# Side-chain swaps in a minibinder against a Solimonas thermonuclease family protein

Target, a thermonuclease family protein from Solimonas: MGARIVAALALLAVARASAWDCAAATVLRVHDGDTITVRCGDAAPVKVRFADIDAPELHQAHGEASRDALTRLIGGRRVQLQSRAVDRYHRIISAVRVGDDDLGLELVGQGLAWCGQRPTHVCRQALRSAQAAHRGLWADVNPQPPWQWRREHPRND

Starting minibinder: HKDTKEEKAAKKLAKLKIKAVELLLKLAKETDDPDDRKEFITLANRVALSLFQMGQKNPKIGKKLKKKYKKWQKQIEKLQ

Predicted starting complex, target first:
Amino acid sequence: MGARIVAALALLAVARASAWDCAAATVLRVHDGDTITVRCGDAAPVKVRFADIDAPELHQAHGEASRDALTRLIGGRRVQLQSRAVDRYHRIISAVRVGDDDLGLELVGQGLAWCGQRPTHVCRQALRSAQAAHRGLWADVNPQPPWQWRREHPRND
Amino acid sequence: HKDTKEEKAAKKLAKLKIKAVELLLKLAKETDDPDDRKEFITLANRVALSLFQMGQKNPKIGKKLKKKYKKWQKQIEKLQ
Repeated sequence: MGARIVAALALLAVARASAWDCAAATVLRVHDGDTITVRCGDAAPVKVRFADIDAPELHQAHGEASRDALTRLIGGRRVQLQSRAVDRYHRIISAVRVGDDDLGLELVGQGLAWCGQRPTHVCRQALRSAQAAHRGLWADVNPQPPWQWRREHPRND
Repeated sequence: HKDTKEEKAAKKLAKLKIKAVELLLKLAKETDDPDDRKEFITLANRVALSLFQMGQKNPKIGKKLKKKYKKWQKQIEKLQ
């Protein structure tokens, strides 16, 4: 079996393997502002990490507010997933929507999440709007980003 | 314990998809074109998502993949 035949079969499999197509996932648990557990149809539950954003850790300042806001944004409704990757922690990395609303961008716009390290233009716009209006995080003087919190709170102190 | 015909086919398909991810990441490392690199990474992630779904249906496949996702994600981070 030549490498070119394997590559061609892989490309055909990828063409048939669309993004994780879950048009109506049931939210079983909201862990924090960027992590939920969902069920898509009859499949086993999966943990989903929101793409493109970074919410405060649950025990970080604004962490519970971010989780509670995400819970309200979901409002008991099913969510649409546009999955992009499986991360090193075995989570599905996905955009998460209800109707036309990207819930990650809604949290950023409310000042309850940060954009990731390479923000999309749309995330940067939501961030600037939240900062200009002093929403959530941006009412604080010098709010700490979650990646810095994680560095300062390692498991082995 | 013996595998059924279906179980053997699923394991073979998973092995082929693993090789596809690894080939796509090798191509992403070797290319000088950033648009091609991004496309190869996108394709690798799509195949990894397909493998995740297979692992949800077959725990033996899923357990095998756990270390693979960690390795692949580290490779992708170095390329971006």

All structures and effects on binding here are computed predictions, not measurements.

## F52->Y

Is the F52->Y variant likely to gain or lose affinity? It is predicted to lose affinity. On the binder's second helix, F52 nestles among target V46, V86, H90 and I92, whereas the tyrosine variant cannot be placed reliably. Tyrosine adds only a hydroxyl, so the site may lack room for a longer ring side chain. The starting design remains the incumbent.

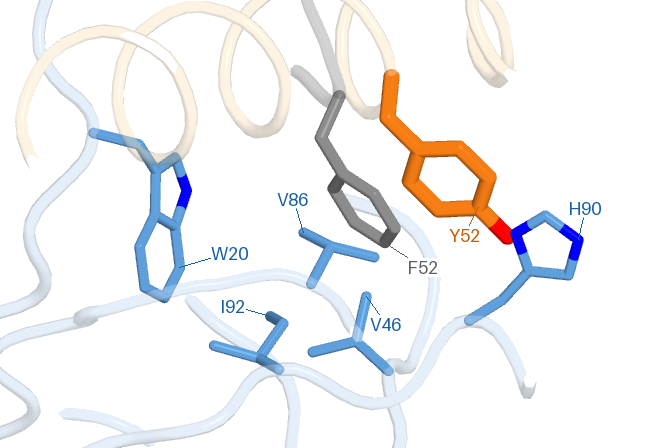
F52->Y beside target W20, V46, V86, H90 and I92, with the old side chain gray, the new one orange and target residues blue. Only one of the repeated predictions is pictured each time, with dashes for its possible hydrogen bonds; the description keeps to bonds found in a majority of the models.

## L24->V and Q73->A

Any binding benefit from L24->V with Q73->A? Yes, a predicted benefit. In the first helix, L24 only grazes target L11 and V14, while valine settles against L11. In the third, alanine keeps the glutamine's contact with target R88 and adds D87. Smaller side chains may allow a closer approach, though neither swap can be credited alone. Both enter the incumbent.

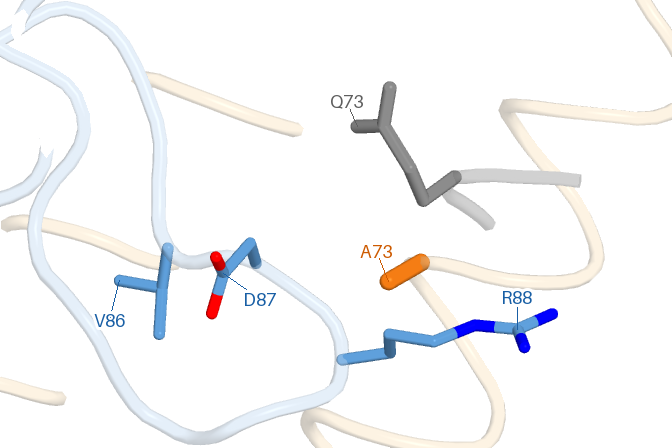
Q73->A beside target V86, D87 and R88.

## T31->E and A48->W

Good or bad for binding: T31->E with A48->W? Bad, by prediction. The loop glutamate gains a salt bridge to target R4, and the second-helix tryptophan leans on target V86, which alanine hardly reaches. However, binder F52 loses target H90, and binder A73 loses target D87. The bulky ring may disturb its neighbors' fit, but the swaps are not separated. Neither is kept.

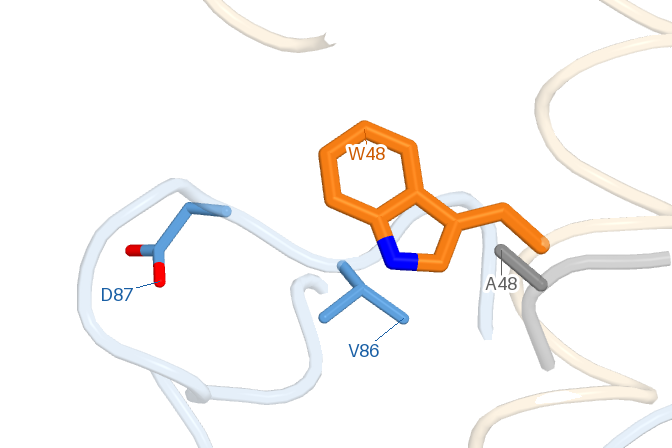
A48->W beside target V86 and D87.

## F52->M and Q56->K

Does F52->M with Q56->K help, hurt or leave binding unchanged? The pair is predicted to hurt. Methionine retains target V46, H90 and I92 but misses V86. Lysine, a turn along the helix, moves the glutamine's hydrogen bond from the target's A44 backbone to that of P45. The binder shifts, and its L49 leaves target S83, R84 and A85. Losing that strand contact plausibly matters, whichever swap causes it. The incumbent stands.

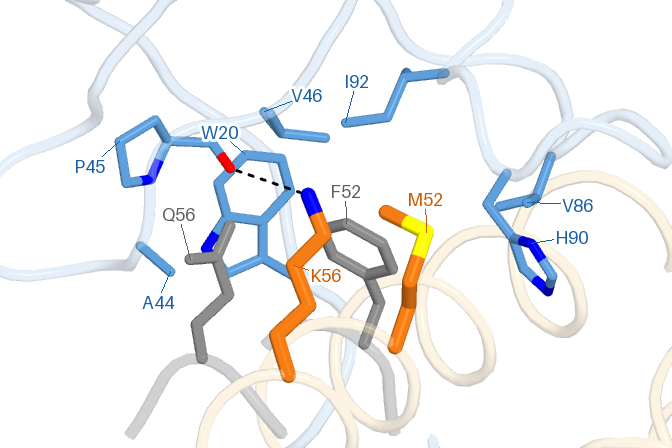
F52->M and Q56->K beside target W20, A44, P45, V46, V86, H90 and I92.

## F52->N and Q56->M

Is F52->N with Q56->M deleterious to binding? Yes, severely so in the prediction. No dependable binding arrangement emerges to replace the contacts of binder F52 and Q56. Asparagine may be too small to fill the ring's space, although this pair alone cannot assign blame. Both swaps are dropped.

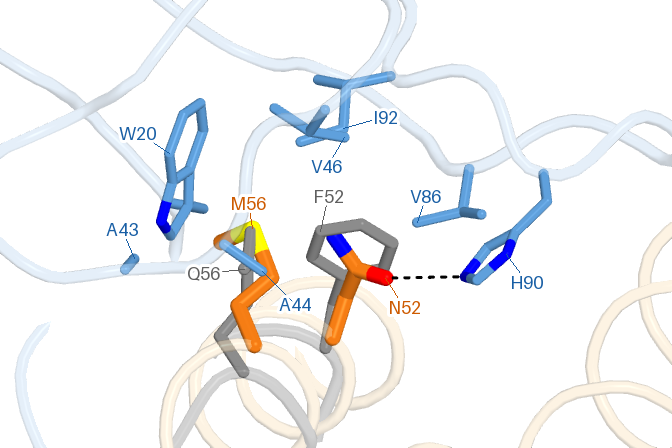
F52->N and Q56->M beside target W20, A43, A44, V46, V86, H90 and I92.

## A20->I and K66->Q

Should A20->I with K66->Q raise or lower affinity? Likely neither; predicted affinity holds. Binder A20 rests on target L11, while isoleucine merely brushes A10. On the third helix, glutamine keeps the lysine's contact with target H90 and adds a backbone hydrogen bond to it, but binder F52 loses H90. These changes may cancel or simply be minor. The incumbent stays.

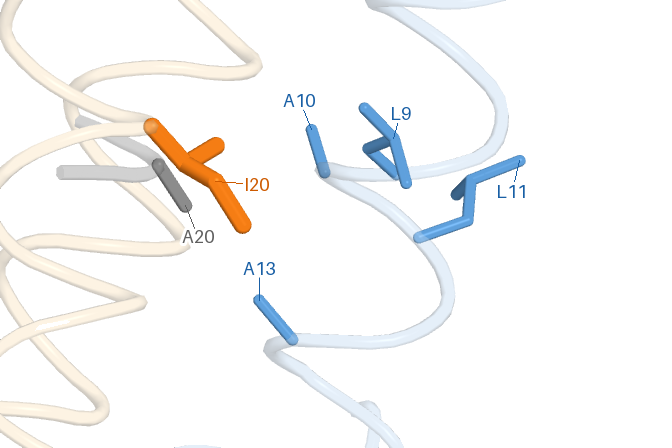
A20->I beside target L9, A10, L11 and A13.

## Q56->M

Does Q56->M bring a binding benefit? No predicted benefit, and no harm. Methionine gives up the hydrogen bond to target A44 and lies against W20 and V46. The binder shifts, bringing its L43 and V47 onto target V14. Nonpolar contact seems to compensate, so the swap is not kept. Its neutrality also points to F52->N as the main problem in the earlier pair.

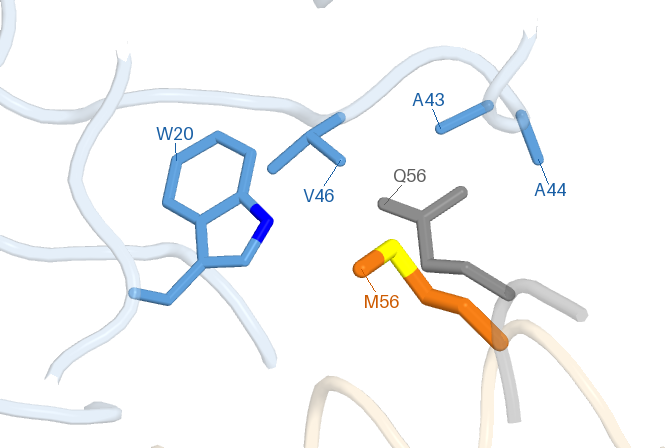
Q56->M beside target W20, A43, A44 and V46.

## L49->D and Q56->H

Are L49->D and Q56->H good or bad for binding? Very bad, as modelled. Binder L49, midway along the second helix, covers target W20 and the strand from S83 to V86, and this variant finds no convincing placement. Burying aspartate's charge there would be costly, though histidine replacing the hydrogen-bonding Q56 could contribute. Both are discarded.

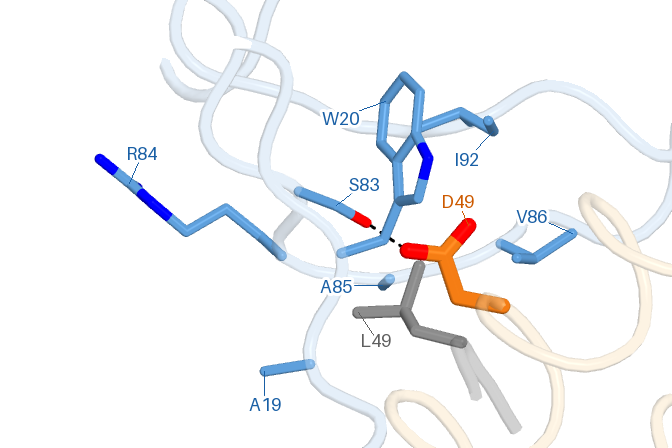
L49->D beside target A19, W20, S83, R84, A85, V86 and I92.

## L49->R

How does L49->R rate: helpful, harmful or neutral? Very harmful, according to the prediction. The leucine's contacts with target W20 and the strand again give way to an uncertain placement, this time from a single swap. Since both charges fare badly, the site probably needs a nonpolar side chain that is easy to bury. The incumbent keeps L49.

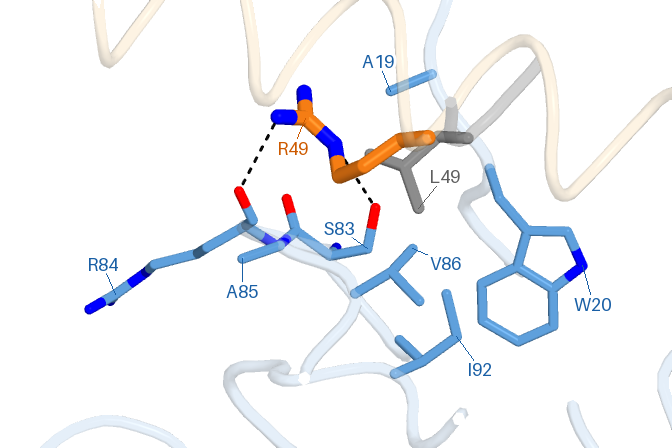
L49->R beside target A19, W20, S83, R84, A85, V86 and I92.

## Q56->K

Is Q56->K deleterious by itself? Yes, it is predicted to be. Lysine trades the hydrogen bond to target A44 for one to the P45 backbone and touches V46, while binder K66 gains a backbone hydrogen bond to target H90. These contacts do not explain the decline. As methionine is tolerated, positive charge beside a nonpolar patch is a possible cause. Q56 stays, and the earlier loss with F52->M cannot be pinned on that methionine.

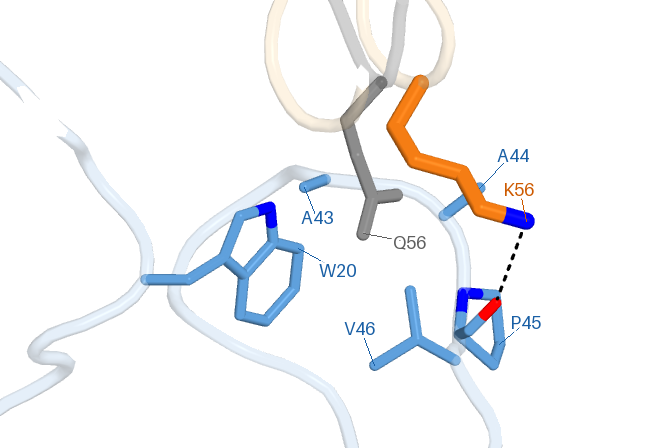
Q56->K beside target W20, A43, A44, P45 and V46.

## L43->M

Is affinity likely to rise or fall with L43->M? It is expected to hold. The second-helix leucine contacts target L11 and L12, whereas methionine finds no lasting partner and binder V47 picks up target V14. This contact with the target's helix appears replaceable. The incumbent is unchanged.

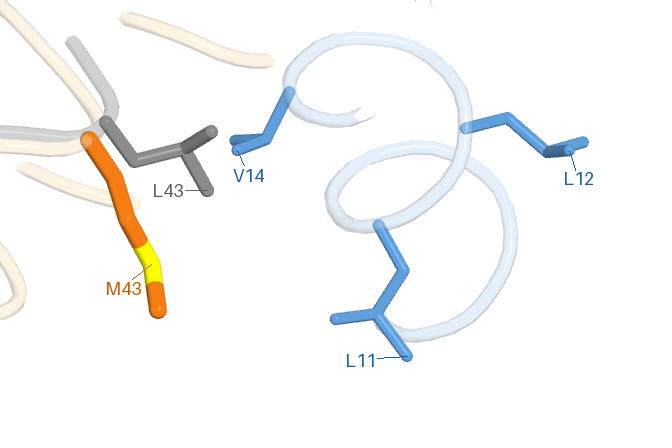
L43->M beside target L11, L12 and V14.

## L16->V

Is anything gained from L16->V? No gain or harm is predicted. Neither side chain at this first-helix position engages the target consistently, which probably explains the indifference. Elsewhere, binder K66 gains a backbone hydrogen bond to target H90 as binder F52 loses touch with it. The swap is not adopted.

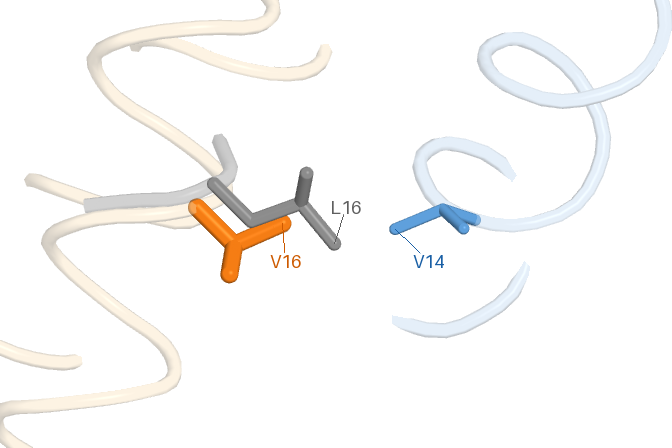
L16->V with target V14.

## A20->S

Good or bad for binding: A20->S? Neither, in the prediction. Serine adds a hydroxyl and loses the alanine's contact with target L11. Together with the isoleucine variant, this suggests that binder position 20 contributes little. The incumbent retains alanine.

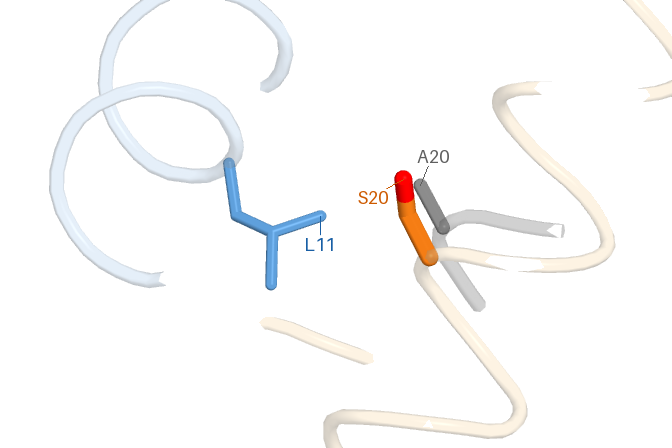
A20->S with target L11.

## K66->D

Does K66->D help, hurt or make no difference? It is predicted to hurt. Aspartate hydrogen-bonds to target H90 in place of the lysine's packing, and binder K74 loses its contact with target R88, along with their like-charge proximity. Glutamine is tolerated in the earlier pair, so a positive charge seems unnecessary; aspartate's short reach or negative charge may be the trouble. K66 stays.

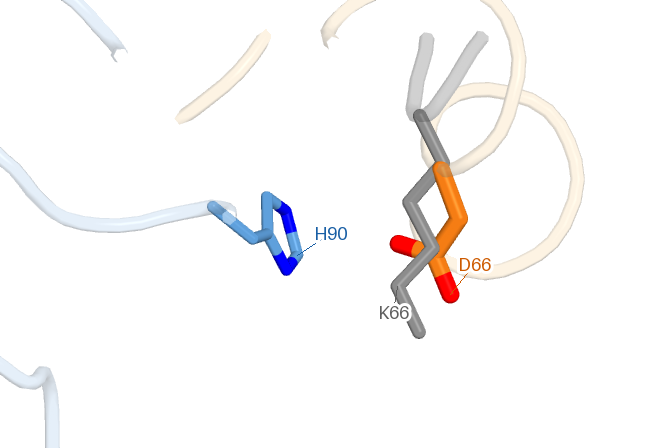
K66->D beside target H90.

## D36->G and L43->F

Is D36->G with L43->F deleterious? No, the pair is predicted to be neutral. Binder position 36, on the second helix, has no persistent target contact with either residue. At 43, phenylalanine meets target A10 and L11 instead of L11 and L12, apparently exchanging one nonpolar contact for a similar one. Neither is carried forward.

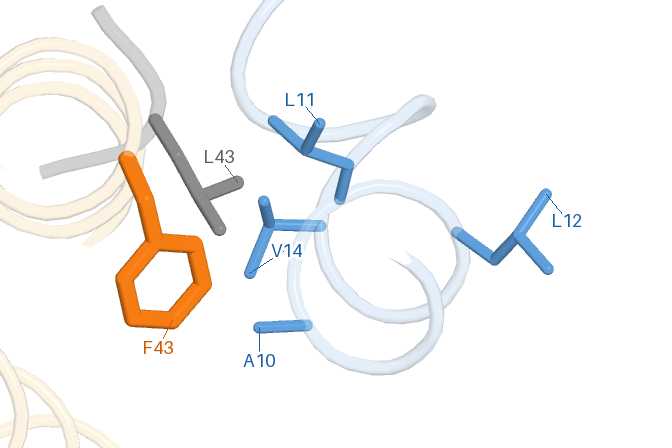
L43->F beside target A10, L11, L12 and V14.

## Y69->H

Is the Y69->H variant likely to gain or lose affinity? It is predicted to gain. Both third-helix rings sit against target V86 and H90, but with histidine the binder shifts and its K70 reaches target R88. The smaller ring may let this helix seat better along the target's strand and loop. H69 joins the incumbent.

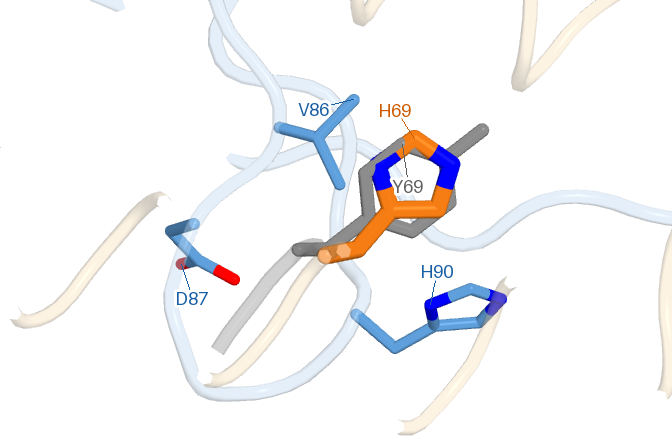
Y69->H beside target V86, D87 and H90.

## Q53->P

Any binding benefit from Q53->P? None; it is a predicted liability. Proline rests on target W20, where glutamine only skims A19 and W20, so contacts alone do not account for the loss. Proline lacks the backbone NH that a helix needs, and may distort the second helix just beside binder F52. Q53 is retained.

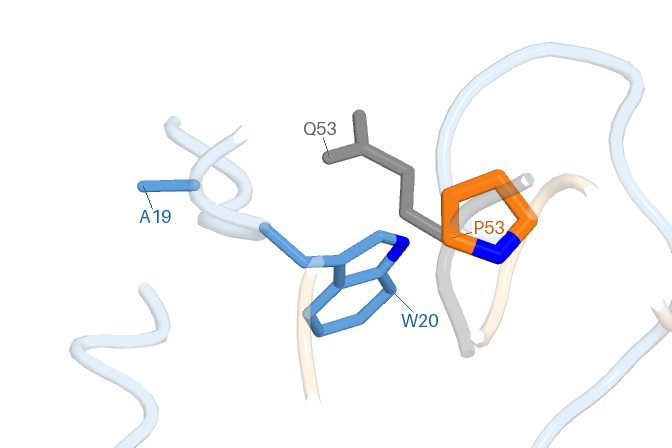
Q53->P beside target A19 and W20.

## S50->Q and H69->Y

Is S50->Q with H69->Y good or bad for binding? Bad, as computed. Second-helix S50 has no regular partner, and glutamine only just reaches target A15, A17 and S18. Tyrosine still contacts target V86 and H90, but the binder shifts and its K70 loses target R88. This mirrors Y69->H, making the restored tyrosine the likelier cause, though S50->Q is not tested alone. The incumbent stands.

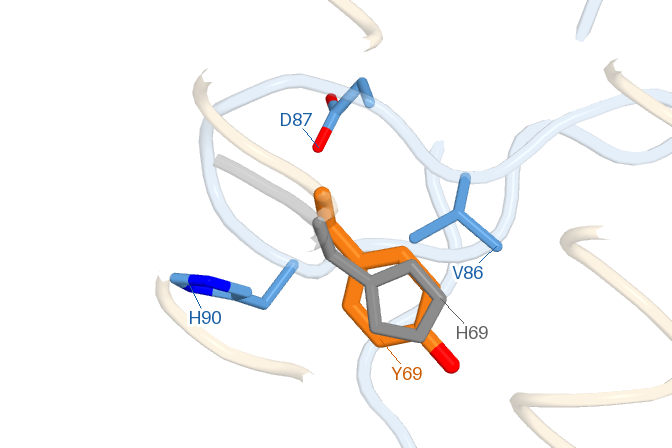
H69->Y beside target V86, D87 and H90.

## F52->H

Does F52->H rate as helpful, harmful or neutral? Helpful, by prediction. Histidine gives up target V46, keeps V86, H90 and I92, and adds contact with W20. It also hydrogen-bonds to W20 and the H90 backbone. Binder Q56 trades its bond to target A44 for contact with W20, and binder L23 meets target V6. A compact ring with well-placed nitrogens seems to offer both shape and polar pairing, which longer tyrosine and ringless asparagine may not manage. H52 enters the incumbent.

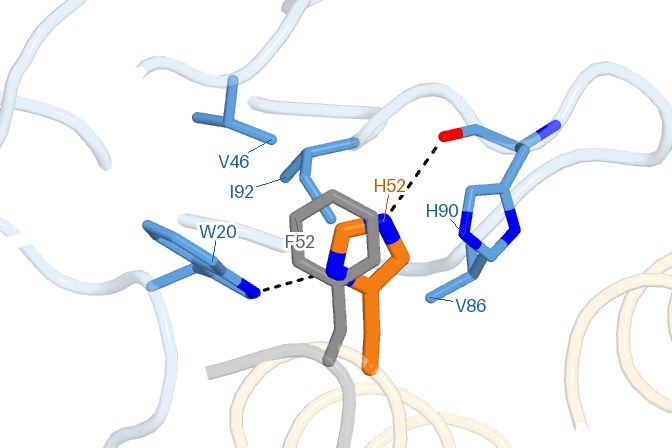
F52->H beside target W20, V46, V86, H90 and I92.

## What the target wants from a binder

The best design carries L24->V, Q73->A, Y69->H and F52->H. Its interface is modelled with confidence, and its predicted binding is far better than that of the start.

Final minibinder: HKDTKEEKAAKKLAKLKIKAVELVLKLAKETDDPDDRKEFITLANRVALSLHQMGQKNPKIGKKLKKKHKKWAKQIEKLQ

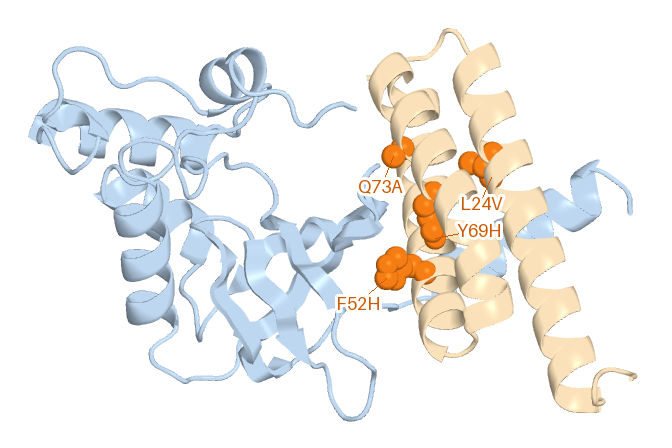
The whole final complex, with the target pale blue, the binder pale orange and side chains that differ from the start as orange spheres.

The predictions favor an interface built on the binder's second and third helices. Position 49 suits a nonpolar leucine spanning target W20, S83 to V86, and I92. Position 52 does best with histidine, which both fills its site and hydrogen-bonds to target W20 and H90. At 69, histidine is preferred to tyrosine against target V86 and H90.

Around target R88, the favored design has binder K70, A73 and K74 in contact and E77 forming a salt bridge. The predicted benefit of A73 is shared with V24. Binder positions 56 and 66 accept longer uncharged side chains, while the swaps tried at 16, 20, 36 and 43 make little difference.

The predictions argue against charge at binder position 49, tyrosine or asparagine at 52, proline at 53, lysine at 56, aspartate at 66, and the pairing of E31 with W48. An extra hydrogen bond or salt bridge is no assurance of improvement, and is best judged by how the rest of the interface fits around it.